The target is a DUF3168 domain-containing protein.

Target sequence: MWVTAEPLLYYKVINNLVQNPITDRLVGGRVFDCVQKDVAYPYIVVGESNVTESERSPGMRETIGITFHVYSQYENGAEARELLKYLNYACRQHLEFRDYEIDWIKKDNSQVFTDIDQFTKHGVLRLLYRVRHKTLQEGV

Starting binder sequence: MKLELKNAFHIERKGKKVLLLILSDEENNVYFVLSSLDKKGEVEADILKAHEDPEEETPQEVKLTEEERKKVLEFIQKNIDEIKKKLKQ

Modelled complex:
């Protein structure tokens, strides 16, 4: 029976993001895991994740998608685009786990658009993490 | 050292309005500058230098020398009009 890597990956990514010095310069530690109210711009929300299991020999693999949101009130999309660029880098760094290995990471989608309020620029980045469960000695 | 202004943003830090300036040089270095442009006060700048390897390595913080710091501050002062233009985009 396999335990998904999603909880460990999700919070490791958040922790790495908070500790990243370039990200800190851009958002001043404003990295959240839920929708925010009355928070200074710009800021990042690490959104929902999903898990897709793929049973392949040898061992179990899963694909974990994580969606990241950036919010900016700059007059155009330049700030949001800069945030997405460096977010993409910061969310790929040093993801080492005892029971899991990352085979690859890729960008699934990114975009910048203006929110319903007509002033907030909303950037979205979705990353896919292909995770292999390290082979346990069989017959445990 | 030849600097280029990539972006300039107004941001808020600790209830104060400051500028975030993003500069680059010809050696794949990027400078993230937090600055207060107070016309009457001394501008304080906090500068982070990072190297962006074009071969897709993650940007890494590198040491900023005092000579480089002086050149960044000089660039900002000489290019105020360009910075104001970027702040309006």
């Amino acid at each position: 029976m396999w335990v998904t890597a999603e909880p460990l990956l999700y919070y490791k990514v958040i922790n790495n993001l908070v500790q990243n010095p370039i990200t800190d310069r851009l958002v001043g530690g404003r990295v959240f895991d839920c929708v925010q109210k009355d928070v200074a711009y710009p800021y990042i929300v690490v959104g929902e994740s999903n898990v897709t299991e793929s049973e392949r020999s040898p061992g179990m693999r899963e694909t974990i998608g994580i969606t990241f949101h950036v919010y900016s009130q700059y007059e155009n999309g330049a700030e949001a685009r800069e945030l997405l660029k460096y977010l993409n880098y910061a969310c790929r760094q040093h993801l080492e786990f005892r029971d899991y290995e990352i085979d690859w990471i890729k960008k699934d989608n990114s975009q910048v658009f203006t929110d319903i309020d007509q002033f907030t620029k909303h950037g979205v980045l979705r990353l896919l993490y292909r995770v292999r469960h390290k082979t346990l000695q069989e017959g445990v | 050292m030849k600097l280029e202004l990539k972006n300039a943003f107004h941001i808020e830090r600790k209830g104060k309005k400051v500028l975030l300036l993003i500069l680059s040089d010809e050696e794949n270095n990027v400078y993230f500058v937090l600055s207060s442009l107070d016309k009457k006060g001394e501008v304080e700048a906090d500068i982070l230098k990072a190297h962006e390897d074009p071969e897709e390595e993650t940007p890494q913080e590198v040491k900023l020398t005092e000579e480089e710091r002086k050149k960044v501050l000089e660039f900002i002062q000489k290019n105020i009009d360009e910075i104001k233009k970027k702040l309006k985009q």

All structures and outcomes described here are computed predictions, and none was measured experimentally.

## Variant 1: D46Q

Binder Asp46, on strand 4, made a salt bridge and a backbone hydrogen bond with target Arg25. D46Q was expected to leave affinity about the same and was not kept. Gln46 only grazed Arg25, while binder Pro59 gained contact with target Ile22, so this salt bridge seemed dispensable.

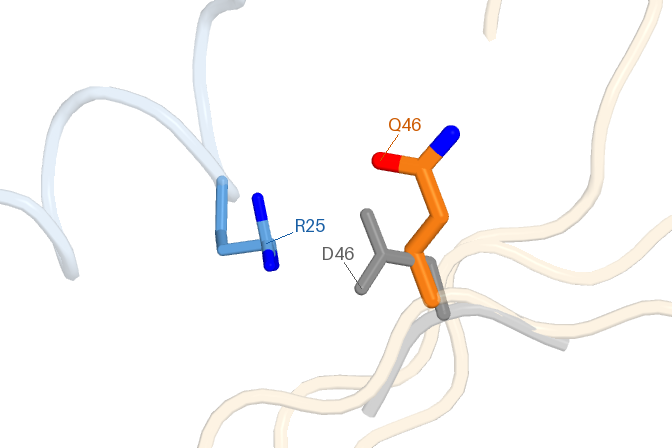
D46Q beside target Arg25, with the old side chain gray, the new one orange and target residues blue. Each close-up shows one of several predicted models, with close polar atoms joined by dashes; the description keeps to bonds found in a majority of the models.

## Variant 2: F9L

Binder Phe9, on strand 1, nestled among target Tyr74, Ala78, Glu79 and Glu82. F9L gave a far worse predicted binder and was dropped. The complex could not be modelled reliably; leucine probably could not replace the ring's broad face where the target's loop meets a helix.

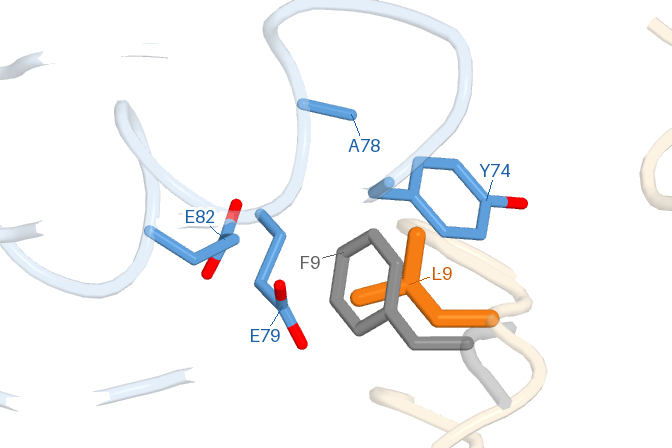
F9L with target Tyr74, Ala78, Glu79 and Glu82.

## Variant 3: I47Q

Binder Ile47, on strand 4, only brushed target Arg25. Applied to this binder, I47Q yielded far looser predicted binding and was discarded. No dependable pose emerged. So slight a contact does not explain the loss, though isoleucine may have supported the binder's own sheet.

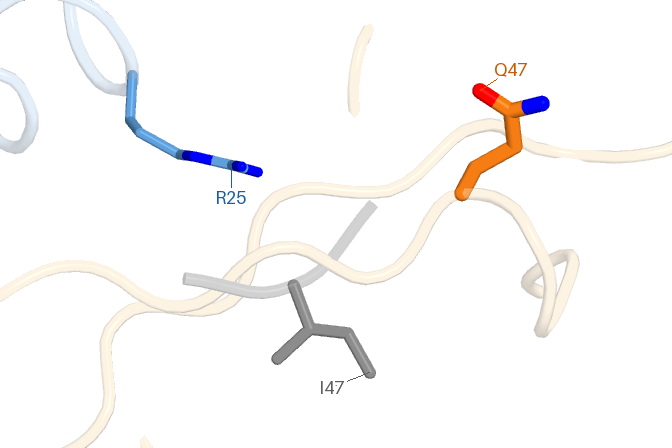
I47Q laid onto the earlier design's pose, near target Arg25.

## Variant 4: F9N+L87V

This pair replaced binder Phe9, which lay against target Tyr74 and the adjoining helix, and binder Leu87, a helical residue just reaching Tyr74. Against the starting design, F9N+L87V was predicted to be far worse and was dropped. Its placement was uncertain. Losing the ring is a likely cause, given F9L, but neither replacement was tried alone.

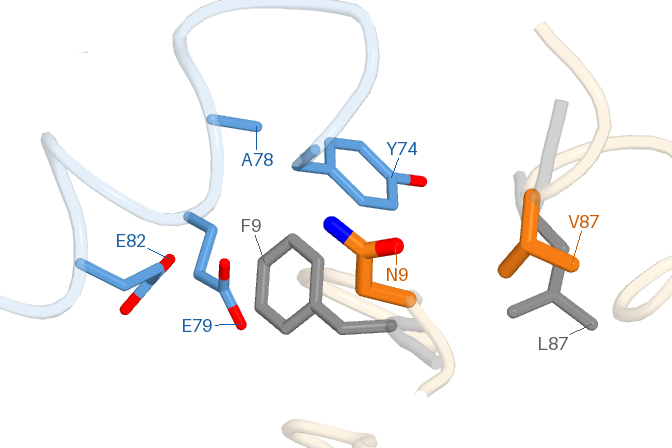
F9N+L87V laid onto the earlier design's pose, with target Tyr74, Ala78, Glu79 and Glu82.

## Variant 5: S24H

Binder Ser24, on strand 2, had no consistent contact with the target. With the starting design as the baseline, S24H raised predicted affinity and was carried forward. His24 found no steady partner either, so direct contacts do not explain the gain. Elsewhere, binder Pro59 met target Ile22 and binder Gln89 met target Tyr74, which lost its backbone hydrogen bond with binder Ala8.

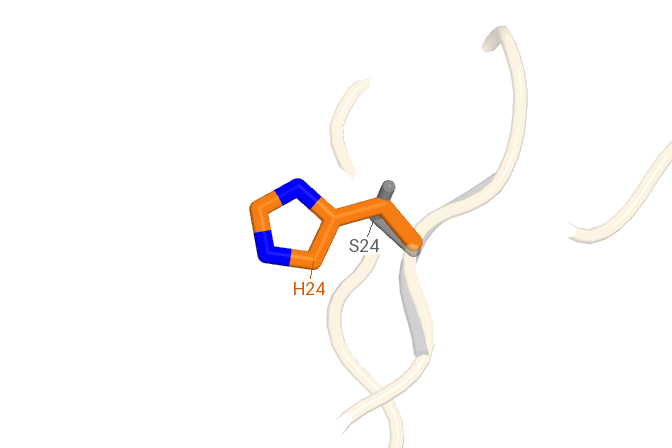
S24H, with no target residue close enough to draw.

## Variant 6: L48V

Binder Leu48, on strand 4, lay across Pro21 and Arg25 of a target helix. L48V was expected to lower affinity and was not kept. Val48 retained Arg25 but lost Pro21, probably because it was too short to span both. Backbone hydrogen bonds from binder Phe32 and Asp46 to Arg25 also disappeared.

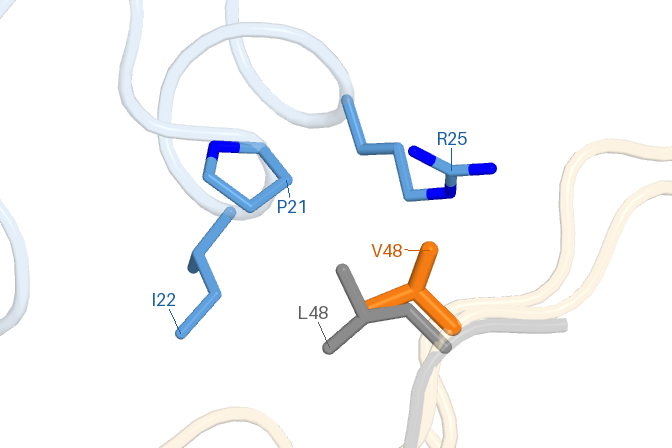
L48V with target Pro21, Ile22 and Arg25.

## Variant 7: K88H

Lys88, near the end of the binder's helix, skimmed target Glu75. K88H brought no real change in predicted binding, so lysine stayed. His88 was equally peripheral, and binder Gln89 lost contact with target Tyr74, suggesting that this tip of the helix contributed little.

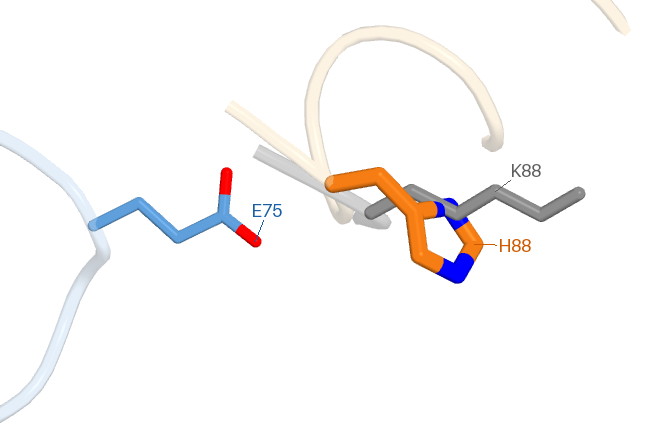
K88H beside target Glu75.

## Variant 8: L34M

Binder Leu34, on strand 3, rested against target Arg25. L34M yielded a looser predicted binder and was discarded. Met34 still met Arg25, but binder Ile11 and Glu12 lost contact with target Pro42 and Ala40. Binder Arg13 also lost a salt bridge to target Asp24 and approached the like-charged target Arg30. These shifts may have outweighed the new hydrogen bonds made by binder Ala8 and Arg13.

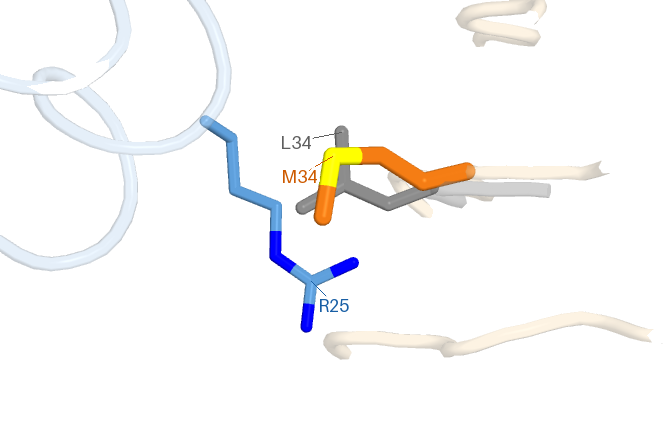
L34M beside target Arg25.

## Variant 9: E52R

Binder Glu52, on strand 4, formed a salt bridge with target Lys85 and leaned on target Tyr86, hydrogen-bonding to it. Compared with the best design so far, E52R was predicted to be far worse and was dropped. No reliable pose was found. Reversing the charge probably turned attraction to Lys85 into repulsion.

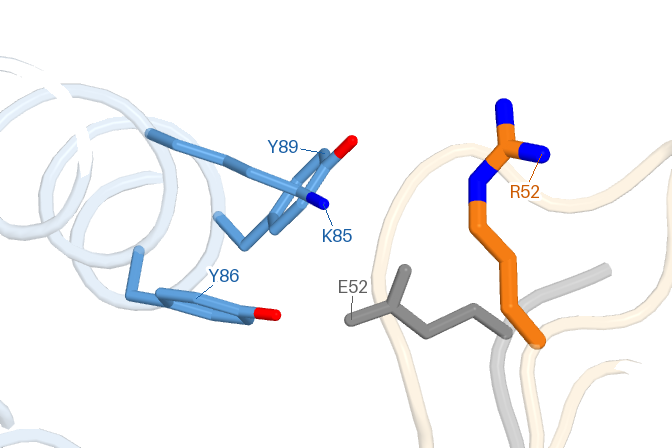
E52R laid onto the earlier design's pose, with target Lys85, Tyr86 and Tyr89.

## Variant 10: P59A

Binder Pro59, on strand 5, contacted target Ile22, Tyr86 and Tyr89. Relative to the best design so far, P59A raised predicted affinity greatly and joined S24H. Ala59 kept only Tyr89 of those partners but added a backbone hydrogen bond to target Gln93. Alanine has the amide hydrogen that proline lacks and a freer backbone, either of which may have helped. Farther away, binder Phe32 settled against target Arg25, while binder Ile11 and Glu12 released target Arg30, Ala40 and Pro42.

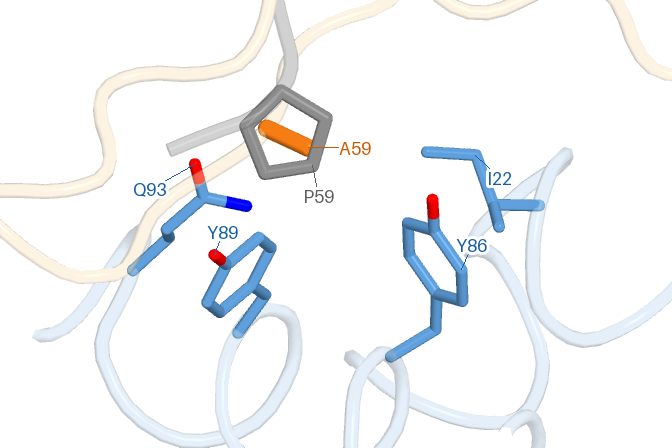
P59A with target Ile22, Tyr86, Tyr89 and Gln93.

## Variant 11: I11M

Binder Ile11, on strand 1, now only grazed target Glu79. I11M was expected to leave affinity essentially intact and was not adopted. Met11 brushed target Arg25, Leu26 and Glu79, apparently too lightly for its extra reach to matter.

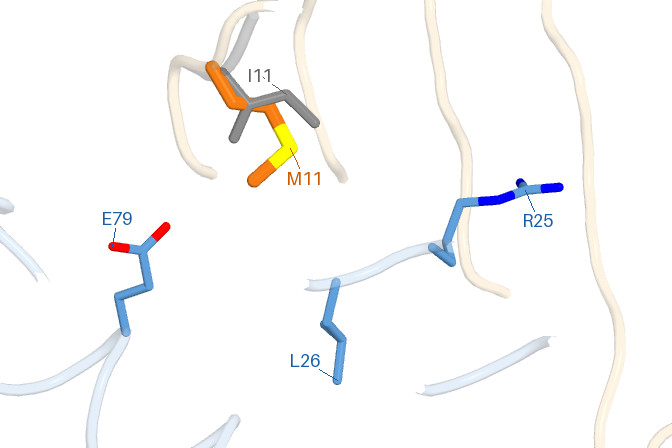
I11M with target Arg25, Leu26 and Glu79.

## Variant 12: L34Y+L87F

Binder Leu34 lay against target Arg25, and binder Leu87 now made a backbone hydrogen bond to target Tyr74. L34Y+L87F yielded a binder predicted to be about equivalent to the best design so far and was not kept. Tyr34 held Arg25 and added a hydrogen bond to its backbone, and strand 1 regained its target loop contacts, but Phe87 had no steady partner. Gains and losses may have cancelled.

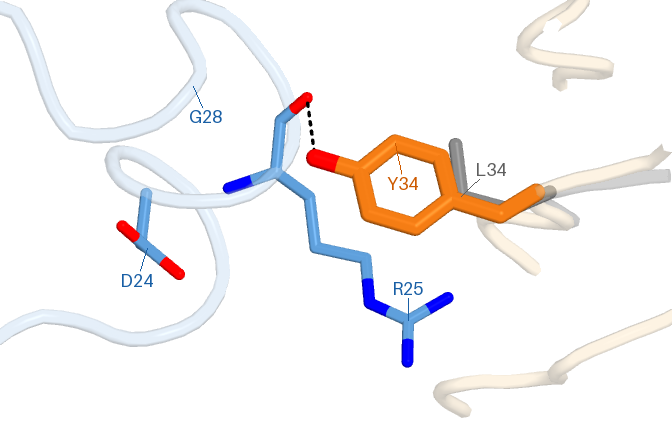
L34Y with target Asp24, Arg25 and Gly28.

## Variant 13: T58I

Binder Thr58, on strand 5, sat against Gln93 in a target loop. Set against the best design so far, T58I was predicted to bind about equally, so threonine stayed. Ile58 made the same contact, suggesting that the hydroxyl was unnecessary and that a more hydrophobic side chain added little.

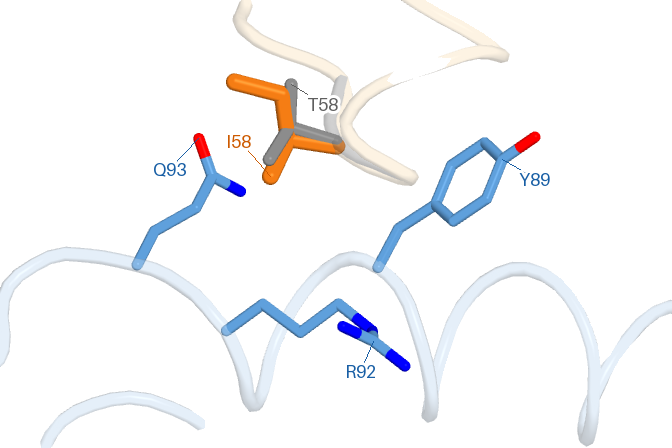
T58I with target Tyr89, Arg92 and Gln93.

## Variant 14: F32L+I47D

Binder Phe32, on strand 3, contacted target Ile22, Arg25, Leu26 and Tyr86 and made a backbone hydrogen bond to Arg25, which binder Ile47 merely brushed. Taking the best design so far as the baseline, F32L+I47D lowered predicted affinity sharply and was discarded. The binder could not be placed with confidence. Losing a ring that bridged two target helices could be responsible, but so could a polar residue at position 47, as I47Q suggested.

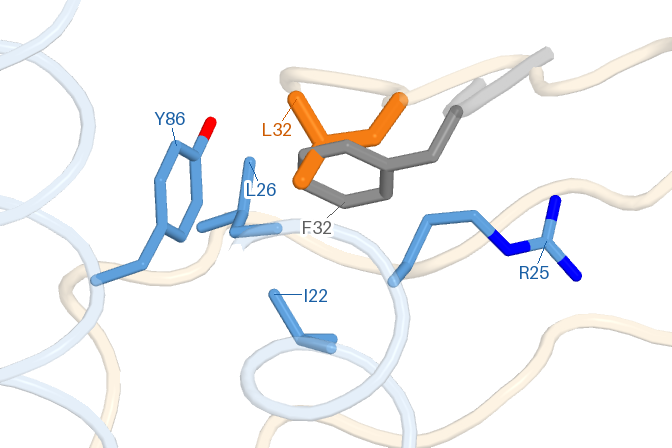
F32L laid onto the earlier design's pose, with target Ile22, Arg25, Leu26 and Tyr86.

## Variant 15: E12P+L34D

Binder Glu12, on strand 1, had no lasting target contact at this stage, while binder Leu34 rested on target Arg25. E12P+L34D was expected to raise affinity, and both replacements were kept. Pro12 lay against target Arg30 and Ala40, with a backbone hydrogen bond to Arg30, and neighbouring binder Ile11 engaged target Leu26 and Pro42. Asp34 stayed against Arg25 and added a salt bridge. Proline may have steadied the strand while aspartate supplied a complementary charge, but their contributions cannot be separated.

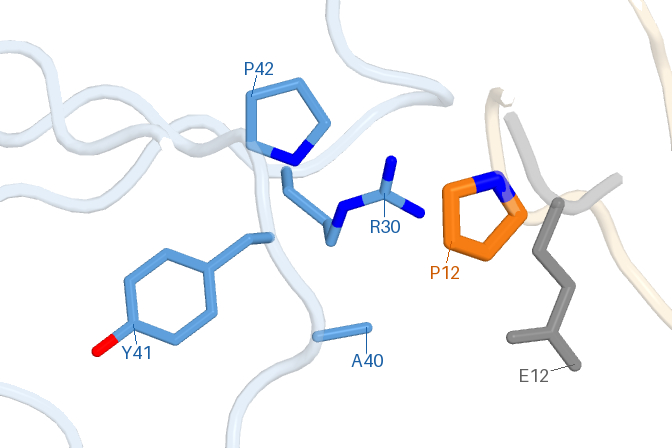
E12P with target Arg30, Ala40, Tyr41 and Pro42.

## Variant 16: P12N+H24R

Binder Pro12 contacted target Arg30 and Ala40, and binder His24 now just reached target Lys85 and Tyr86. P12N+H24R gave a worse predicted binder and was dropped. Asn12 kept the backbone hydrogen bond to Arg30 but lost proline's packing, while Arg24 put a positive charge near Lys85. Either change could account for the decline.

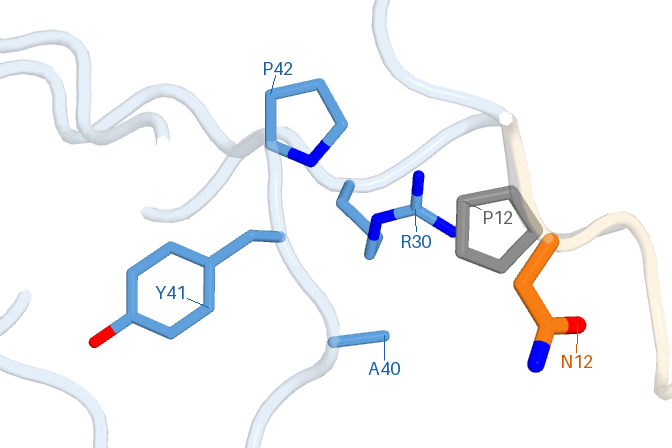
P12N with target Arg30, Ala40, Tyr41 and Pro42.

## The final design

The best design overall was variant 15, carrying E12P+S24H+L34D+P59A. It was predicted to bind far better than the starting design, with a confidently modelled interface.

Final binder sequence: MKLELKNAFHIPRKGKKVLLLILHDEENNVYFVDSSLDKKGEVEADILKAHEDPEEETAQEVKLTEEERKKVLEFIQKNIDEIKKKLKQ

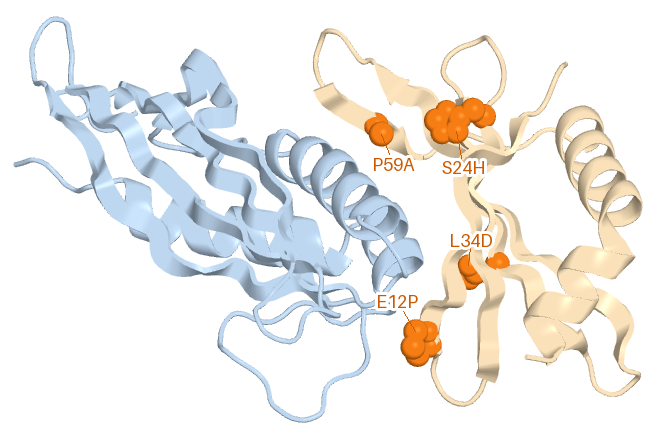
The final complex, with the target pale blue, the binder pale orange and side chains that differ from the start as orange spheres.

## What this target wants

The predictions favor a binder sheet that lays large hydrophobic side chains against the target's helices: aromatic Phe9 beside target Tyr74 and Ala78, and Leu48 spanning target Pro21 and Arg25. Binder Phe32, between target Ile22 and Tyr86, probably belongs with them, although it was never changed alone.

They also favor acids facing the target's basic residues, above all binder Glu52 opposite Lys85. In the final model, binder Asp34 and the more dispensable Asp46 paired with target Arg25, and binder Glu57, never varied, paired with target Arg92 and Lys107. At the target's loops, the preferred binder residues were a small Ala59, with its backbone hydrogen bond to Gln93, and Pro12 against Arg30 and Ala40, the latter introduced only together with Asp34. Binder His24 and Ile47 were favored despite little direct contact.

The predictions argue against positive charge near target Lys85 and, in the binder, against smaller side chains at positions 9 and 48, methionine at 34, a polar residue at 47 and proline at 59.